# A nanobody against an Fe-S metabolism associated domain from Glycine subgenus Soja

A phenylalanine near the target's C terminus was the landmark of this site, an aromatic ring on a helix beside small alanine and glycine residues. The target was an Fe-S metabolism associated domain-containing protein from Glycine subgenus Soja, and the binder was a 125-residue nanobody.

Target sequence: MFYLITMTNNALLTTSSFSSAKFSLFRKPNTFTINSNILCSESKLAHKLTSLTSEFTSLTQPIDRVKRLLHYASLLPHFADNERIPANRVGGCASQVWVVAEVDERRRMRFRADSDSEISKGFCWCLVWILDGAKPEEVLSVHRDDLANINVGLGMSLKAHSRTNTWHNVLFSMQTAAKGFLL

Starting nanobody: QVQLVESGGGSVQAGGSLRLSCAASGRTISLYFVAWFRQAPGKERENVAVINGGGGRTYYAESVKGRFTISRDNAKNTVYLQMNSLKPEDTAVYYCAARRYYSKNYGSPEVYSYWGQGTQVTVSS

A model of the two together, with the target as the first chain:
Amino acid sequence: MFYLITMTNNALLTTSSFSSAKFSLFRKPNTFTINSNILCSESKLAHKLTSLTSEFTSLTQPIDRVKRLLHYASLLPHFADNERIPANRVGGCASQVWVVAEVDERRRMRFRADSDSEISKGFCWCLVWILDGAKPEEVLSVHRDDLANINVGLGMSLKAHSRTNTWHNVLFSMQTAAKGFLL
Amino acid sequence: QVQLVESGGGSVQAGGSLRLSCAASGRTISLYFVAWFRQAPGKERENVAVINGGGGRTYYAESVKGRFTISRDNAKNTVYLQMNSLKPEDTAVYYCAARRYYSKNYGSPEVYSYWGQGTQVTVSS
Repeated sequence: MFYLITMTNNALLTTSSFSSAKFSLFRKPNTFTINSNILCSESKLAHKLTSLTSEFTSLTQPIDRVKRLLHYASLLPHFADNERIPANRVGGCASQVWVVAEVDERRRMRFRADSDSEISKGFCWCLVWILDGAKPEEVLSVHRDDLANINVGLGMSLKAHSRTNTWHNVLFSMQTAAKGFLL
Repeated sequence: QVQLVESGGGSVQAGGSLRLSCAASGRTISLYFVAWFRQAPGKERENVAVINGGGGRTYYAESVKGRFTISRDNAKNTVYLQMNSLKPEDTAVYYCAARRYYSKNYGSPEVYSYWGQGTQVTVSS
């Protein structure tokens, strides 16, 4: 559940009086608020990417990275049953993965994803969190190597080889969709 | 809530040209992928061309490349299919279809949510 994100959007200025609230959702650490000074001239996508990469890098044990992915899997929003169809299926994944993509009136990408695998749901959550709301061009600017620390650590905890890596195939699918929305 | 109405069909001799229009109402389709399909008697419906919302991305069936051009005018909420160098094999009912979400299967009829009623194109020898 993204309850804390919704609260922080309105309550950043007012929660200074509520800073002692120990809301311990294992959602993104509050380091996100530290990055407000960094975001003055950078895209939101670049900030999210850096934040998530740093988070997983700080989890030095592979089991802790797996546990964090499982936590993120529990946060993945509801996915409509009637959208689990072949047209939305991501190719090349060992598990079943579905992605739905559209663009809003401001040309910001809107992604939804799901999987029948909890680890794959965790990958989906991370990619959706990074890429949702970005312009198509920004989605295309992400390189697989920008996510190497997350990918490498998670690959060691998963039995998948790099060419069957769900993370890579989901990113590629989302970028392919973004190409469809270029002007 | 999107209605699509095709127009511009008719009869023409081989080598001739026709321009089909797909007028949308109910909502703007400026963000939608729009496709032309055709169906000859006794055959399955096949994709002819696809255009993205901005108009910068187009796709064509091999059988029509170089002869057909899909385009759109988002101010008029209309998509066009210019058909040149027509052949008797192009005889079919032509349908306009629209979809908002991206699909890797953009050539498959089942991924499109909205359809027009079709317009007949007949090319005589």

Every structure and binding effect here is a computed estimate that only experiments could confirm. Numbering runs sequentially along each chain rather than following an antibody scheme.

At the start, the nanobody's CDR1 and CDR2 loops met the helix carrying that phenylalanine, F181, and the tail beyond it. CDR3 ran along the target's strand from V100 to V103 and reached its A87 and R89. Each trial made one or more swaps in the current lead, initially the starting nanobody.

## Trial 1: L31G and F33L

Both swaps fell in CDR1, where L31 rested against the target's E105 and F33 against its G180 and F181. Per the model, the pair probably impaired recognition of the target. The variant could not be placed reliably. Both swaps removed nonpolar surface, but their effects could not be separated.

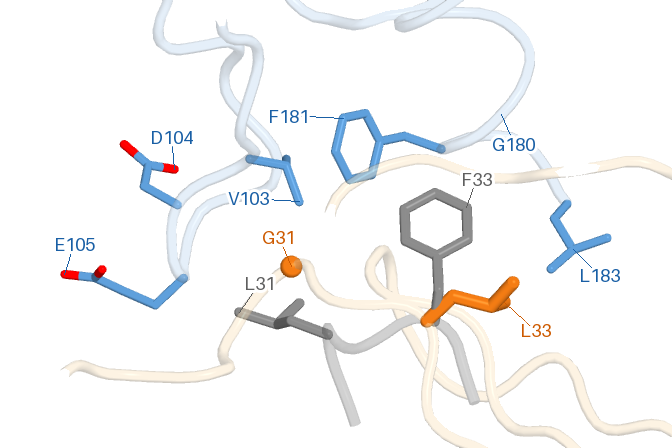
L31G and F33L near target E105, G180 and F181, with old side chains gray, new ones orange and target residues blue. Throughout, dashed lines are the polar contacts of just the one model drawn; a bond that most other predictions lack is treated as absent in the text.

## Trial 2: F33Y

This swap added a hydroxyl to the ring lying on the target's G180 and F181. With F33Y present, the binder's hold was predicted to loosen. No dependable binding geometry emerged. A buried hydroxyl needs both room and a hydrogen-bond partner, and this patch may have offered neither.

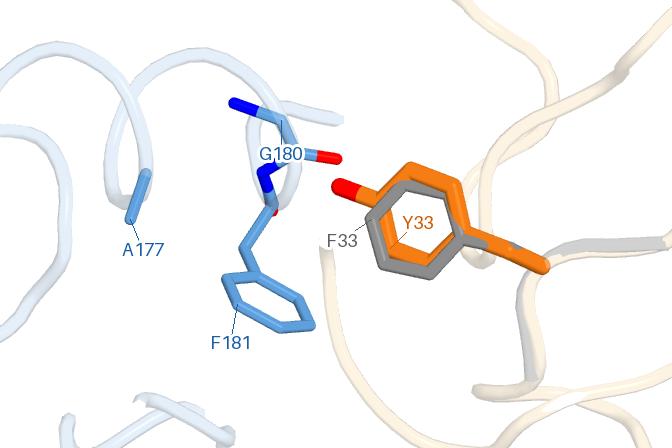
F33Y, overlaid on the earlier pose, near target A177, G180 and F181.

## Trial 3: F33M and R100H

Methionine replaced the ring on the target's G180 and F181. Histidine replaced CDR3's R100, which formed a salt bridge with the target's E102 and a hydrogen bond to its V103 backbone. One would expect this variant to bind more weakly than the current lead. Its placement was uncertain. Methionine lacks a flat face and histidine is short and mostly uncharged, so either could have been responsible.

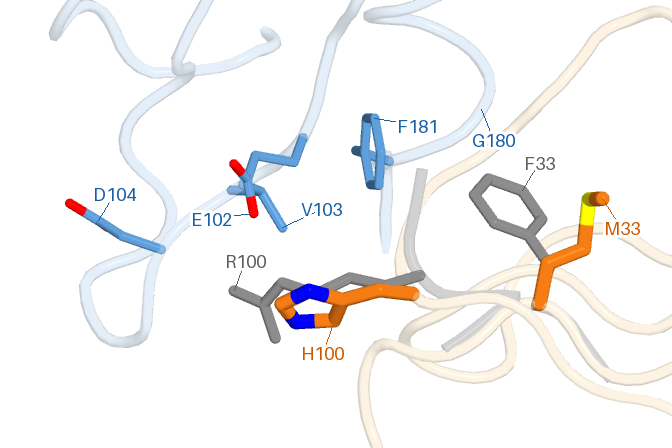
R100H and F33M, overlaid on the earlier pose, near target E102, V103, G180 and F181.

## Trial 4: Y102I

In CDR3, Y102 made a backbone-to-backbone hydrogen bond with the target's A101 and laid its ring against helix residues T176, A177 and F181. Set against the current lead, Y102I was a weaker predicted binder. The model found no convincing way to seat it. Isoleucine, though hydrophobic, probably lacked the reach and breadth to cover the helix.

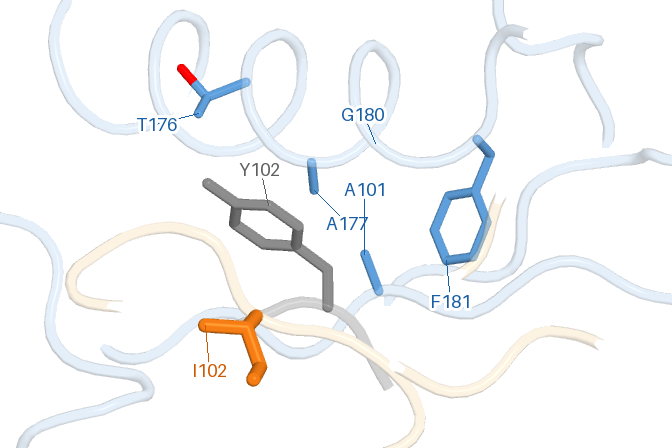
Y102I near target A101, T176, A177 and F181.

## Trial 5: R100K and Y101V

The binder's R100 held the target's E102 and V103 backbone, while its neighbor Y101 leaned on the target's V100 and E102. The variant's modelled grip was much tighter than before, and it became the current lead.

Lysine kept the salt bridge but lost the backbone hydrogen bond, and valine touched only the target's E102. Those contacts did not explain the gain. Valine favors an extended backbone, which may have suited a loop running beside a strand, but neither swap was tested alone.

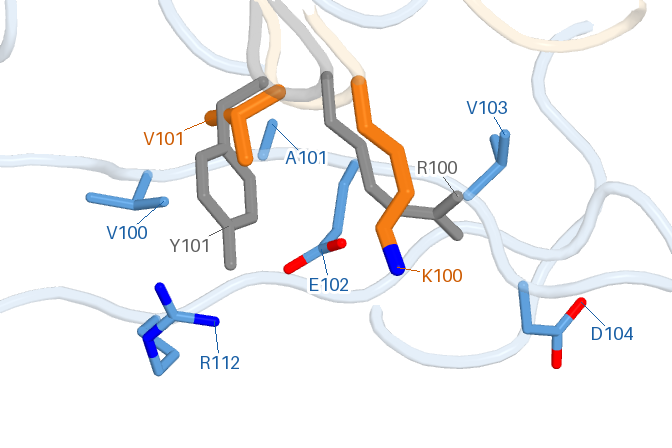
Y101V and R100K near target V100, E102 and V103.

## Trial 6: Y102W

In the current lead, the binder's Y102 was hydrogen-bonded to the target's A101 backbone and touched A101, T176, A177 and F181. Predicted engagement of the target intensified with Y102W, and the swap was carried forward. Tryptophan kept the backbone bond and the helix contacts without gaining partners. Its broader ring system probably covered the same patch more fully, consistent with the smaller isoleucine's poor showing.

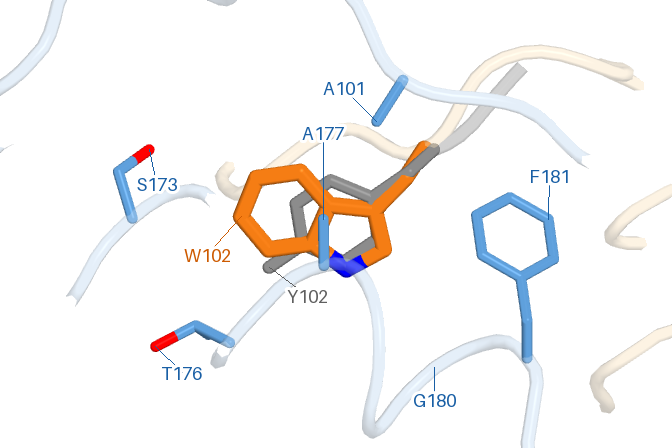
Y102W near target A101, S173, T176, A177 and F181.

## Trial 7: G54D

G54, in CDR2, only grazed the target's terminal residue, L183. Per the model, G54D probably impaired recognition severely. The resulting complex was too uncertain to read. Glycine allows backbone angles that other residues resist, so the turn may have been strained. Aspartate also brought negative charge near a leucine and the chain's terminal carboxylate.

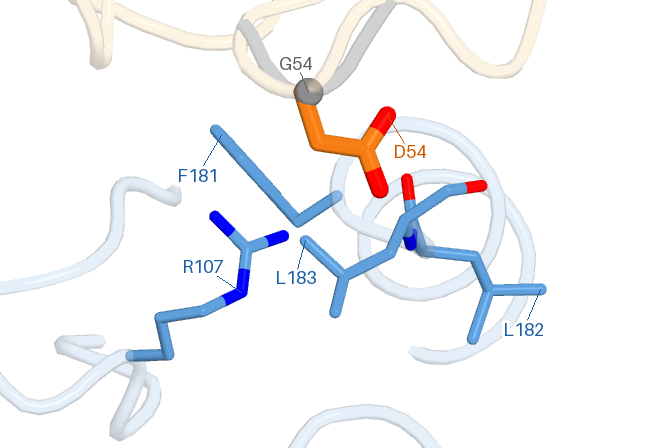
G54D, overlaid on the earlier pose, near target R107, F181, L182 and L183.

## Trial 8: L31K

This swap put a positive charge where the binder's L31 touched the target's E105. With L31K in place, the hold was expected to loosen. Lysine reached the target's V103, D104 and E105, yet formed no salt bridge with either acid. It may have given up leucine's compact nonpolar fit without an electrostatic return.

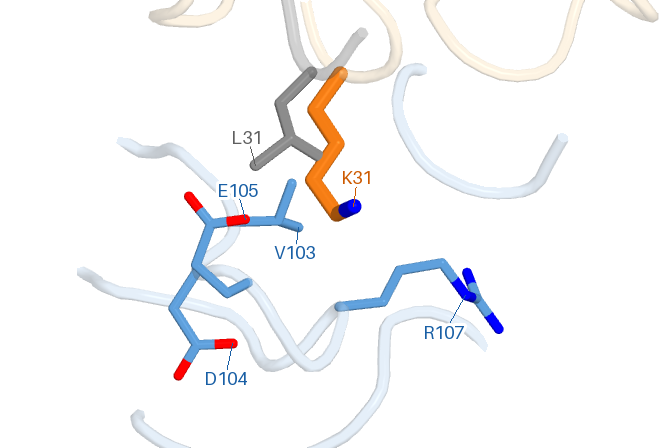
L31K near target V103, D104 and E105.

## Trial 9: F33Y and G56W

The binder's F33 sat on the target's G180 and F181, and G56 in CDR2 brushed its L183. One would expect the double variant to bind far more weakly than the current lead. It had no trustworthy placement. F33Y had already scored poorly alone in the starting design, so any further harm from crowding CDR2 with tryptophan remained an inference.

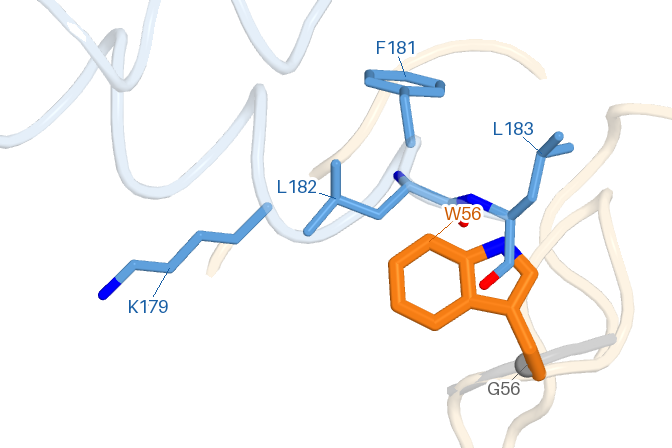
G56W, overlaid on the earlier pose, near target K179, F181, L182 and L183.

## Trial 10: L31Y

Here an aromatic ring replaced the binder's leucine beside the target's E105. Compared with the current lead, L31Y was a much weaker predicted binder. Tyrosine touched the target's V103 and E105 and hydrogen-bonded to the E105 backbone, so the contacts alone did not account for the drop. As with lysine, a longer side chain may have fitted this edge less comfortably.

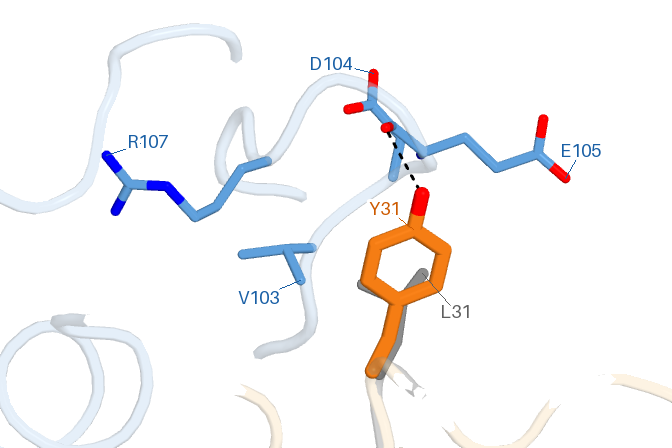
L31Y near target V103, D104 and E105.

## Trial 11: G56L

The binder's G56 had only glancing contact with the target's L183. With G56L, the computed grip was far looser than before. Leucine did settle against L183, an apparently sensible hydrophobic pairing. The cost may instead have arisen within CDR2, whose turn could depend on glycine's flexibility and small size.

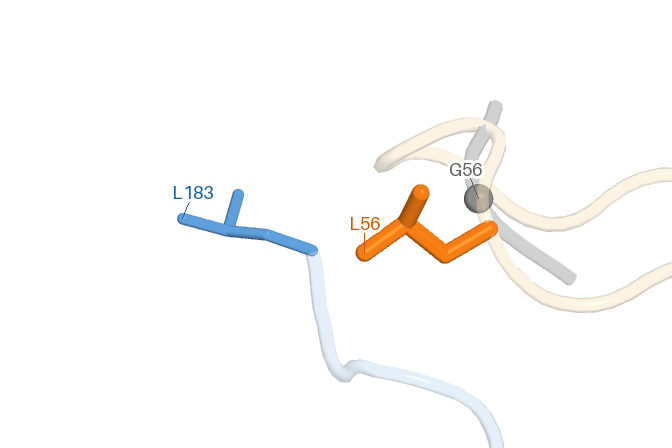
G56L beside target L183.

## Trial 12: N105K

The binder's N105, in CDR3, lay against the target's A87. Modelled engagement waned sharply with N105K. The variant's position on the target was unresolved. A long, charged side chain may have been hard to accommodate beside this alanine, or asparagine may have helped shape the loop.

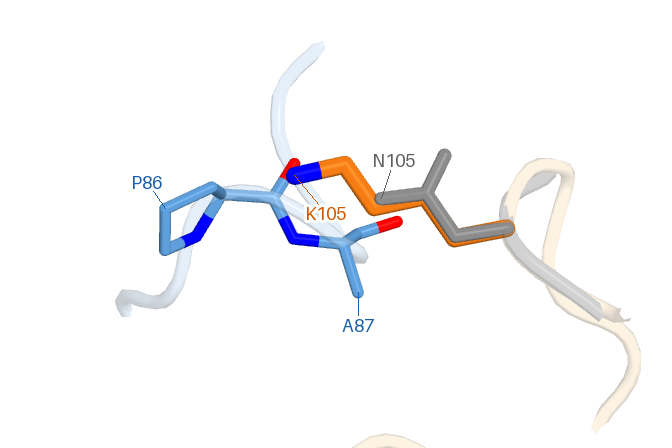
N105K, overlaid on the earlier pose, near target P86 and A87.

## Trial 13: G54P

Proline replaced the CDR2 glycine that skimmed the target's L183. Per the model, G54P probably did great damage to recognition. The binder shifted, bringing proline against the target's V103 and R107 and the binder's K100 against the target's E102. Meanwhile, CDR2's N52 lost its hydrogen bond to the target's L182 backbone. Like the aspartate result, this suggested that the turn needed glycine's freedom.

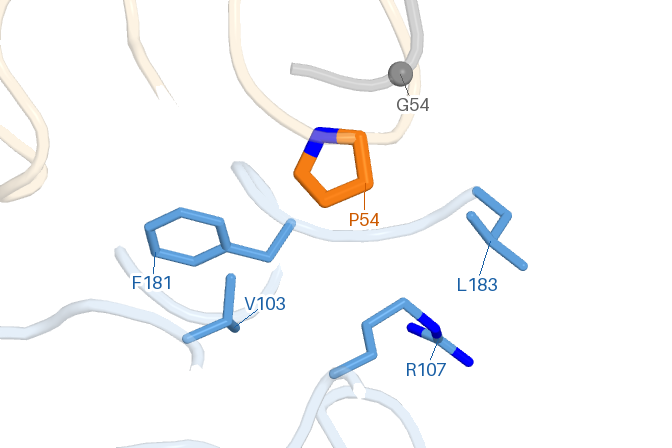
G54P, with the old binder overlaid on the new pose, near target V103, R107, F181 and L183.

## Trial 14: K104P

In CDR3, K104 donated a hydrogen bond to the backbone of the target's R89. With K104P present, the hold was predicted to tighten, and this variant became the current lead.

Proline nestled against the target's N88 and R89, and the binder shifted. Its R99 gained a salt bridge with the target's E83, and W102 added contacts with the target's A101 and S173, while K100 lost its bridge to the target's E102. Proline may have stiffened CDR3 in a shape that seated the tryptophan better.

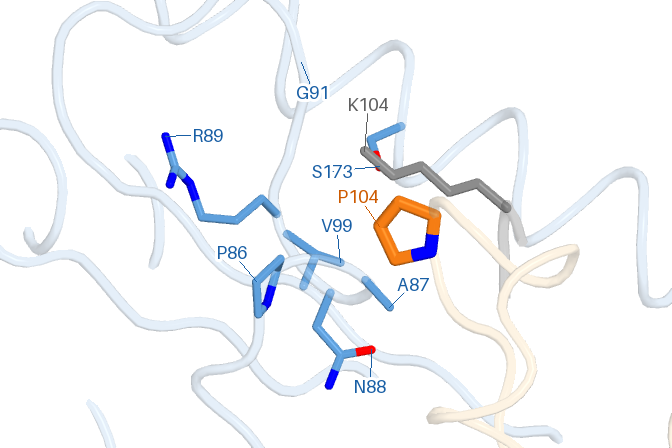
K104P near target A87, N88 and R89.

## Trial 15: W102E and P104E

The binder's W102 spanned the target's A101, S173, T176, A177 and F181, while P104 met its N88 and R89. One would expect this variant to bind much more weakly than the current lead. No credible arrangement was found. Putting a charge on the largely nonpolar patch was plausibly costly, but proline's constraint vanished too, so the blame could not be divided.

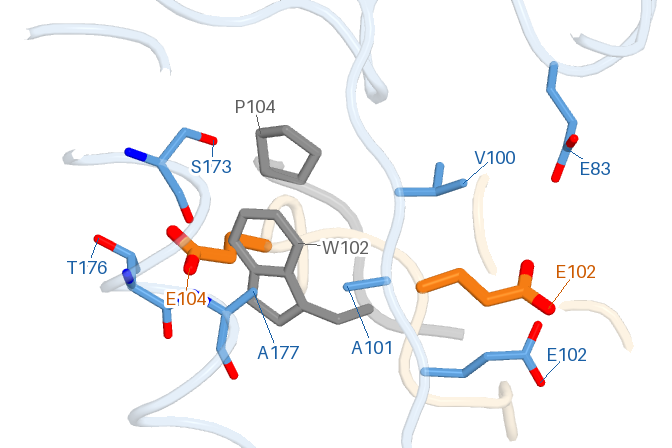
W102E and P104E, overlaid on the earlier pose, near target E83, A101, E102, T176 and A177.

## Trial 16: F33P and G56E

These swaps replaced the binder's ring on the target's G180 and F181 and the glycine just reaching its L183. Set against the current lead, the variant was a far weaker predicted binder. Its docking was unreliable. Losing the aromatic contact, constraining CDR1 and disturbing the CDR2 turn could each have contributed.

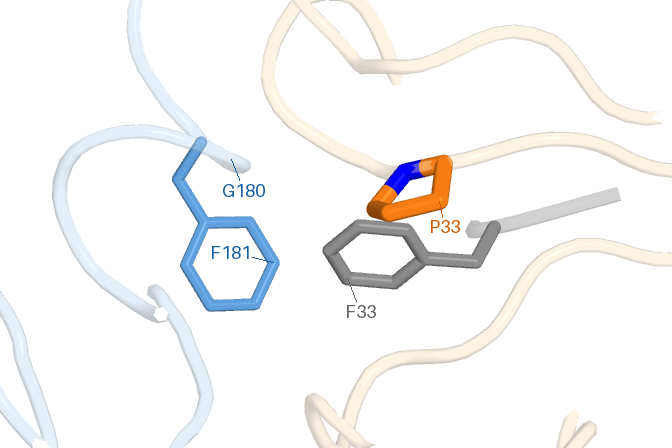
F33P near target G180 and F181.

## What the target wants from a binder

The best design came from trial 14 and carried R100K, Y101V, Y102W and K104P. Its interface was modelled with confidence, and its predicted binding was far better than that of the starting nanobody.

Final nanobody: QVQLVESGGGSVQAGGSLRLSCAASGRTISLYFVAWFRQAPGKERENVAVINGGGGRTYYAESVKGRFTISRDNAKNTVYLQMNSLKPEDTAVYYCAARKVWSPNYGSPEVYSYWGQGTQVTVSS

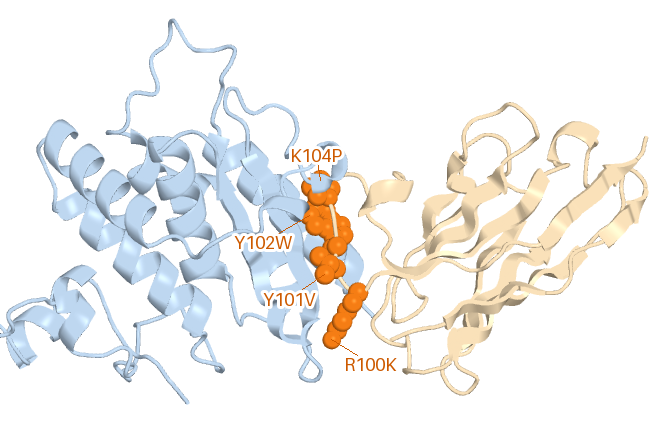
The final complex, with the target pale blue, the binder pale orange and side chains that differ from the start as orange spheres.

The predictions favored two aromatic anchors around the target's F181. One was phenylalanine at binder position 33, over G180 and F181. The other was tryptophan at binder position 102, covering the helix face from S173 to F181 while its backbone paired with the target's A101.

Nearby, the model preferred lysine and valine at binder positions 100 and 101, tested only as a pair, and proline at 104. Its final interface used the binder's R99 for a salt bridge to the target's E83, N52 for hydrogen bonds to the G180 and L182 backbone, and S103 for a hydrogen bond to N88. The binder's N105, E110 and V111 gathered around the target's A87, with N105 and E110 bonding to its backbone. Of these supporting residues, only N105 was varied.

The predictions argued against replacing the binder's F33, even with tyrosine, shrinking its aromatic residue at 102, putting lysine at 105, or exchanging L31 for longer side chains. They also favored keeping the CDR2 glycines at 54 and 56, where even an added hydrophobic contact came with much weaker predicted binding.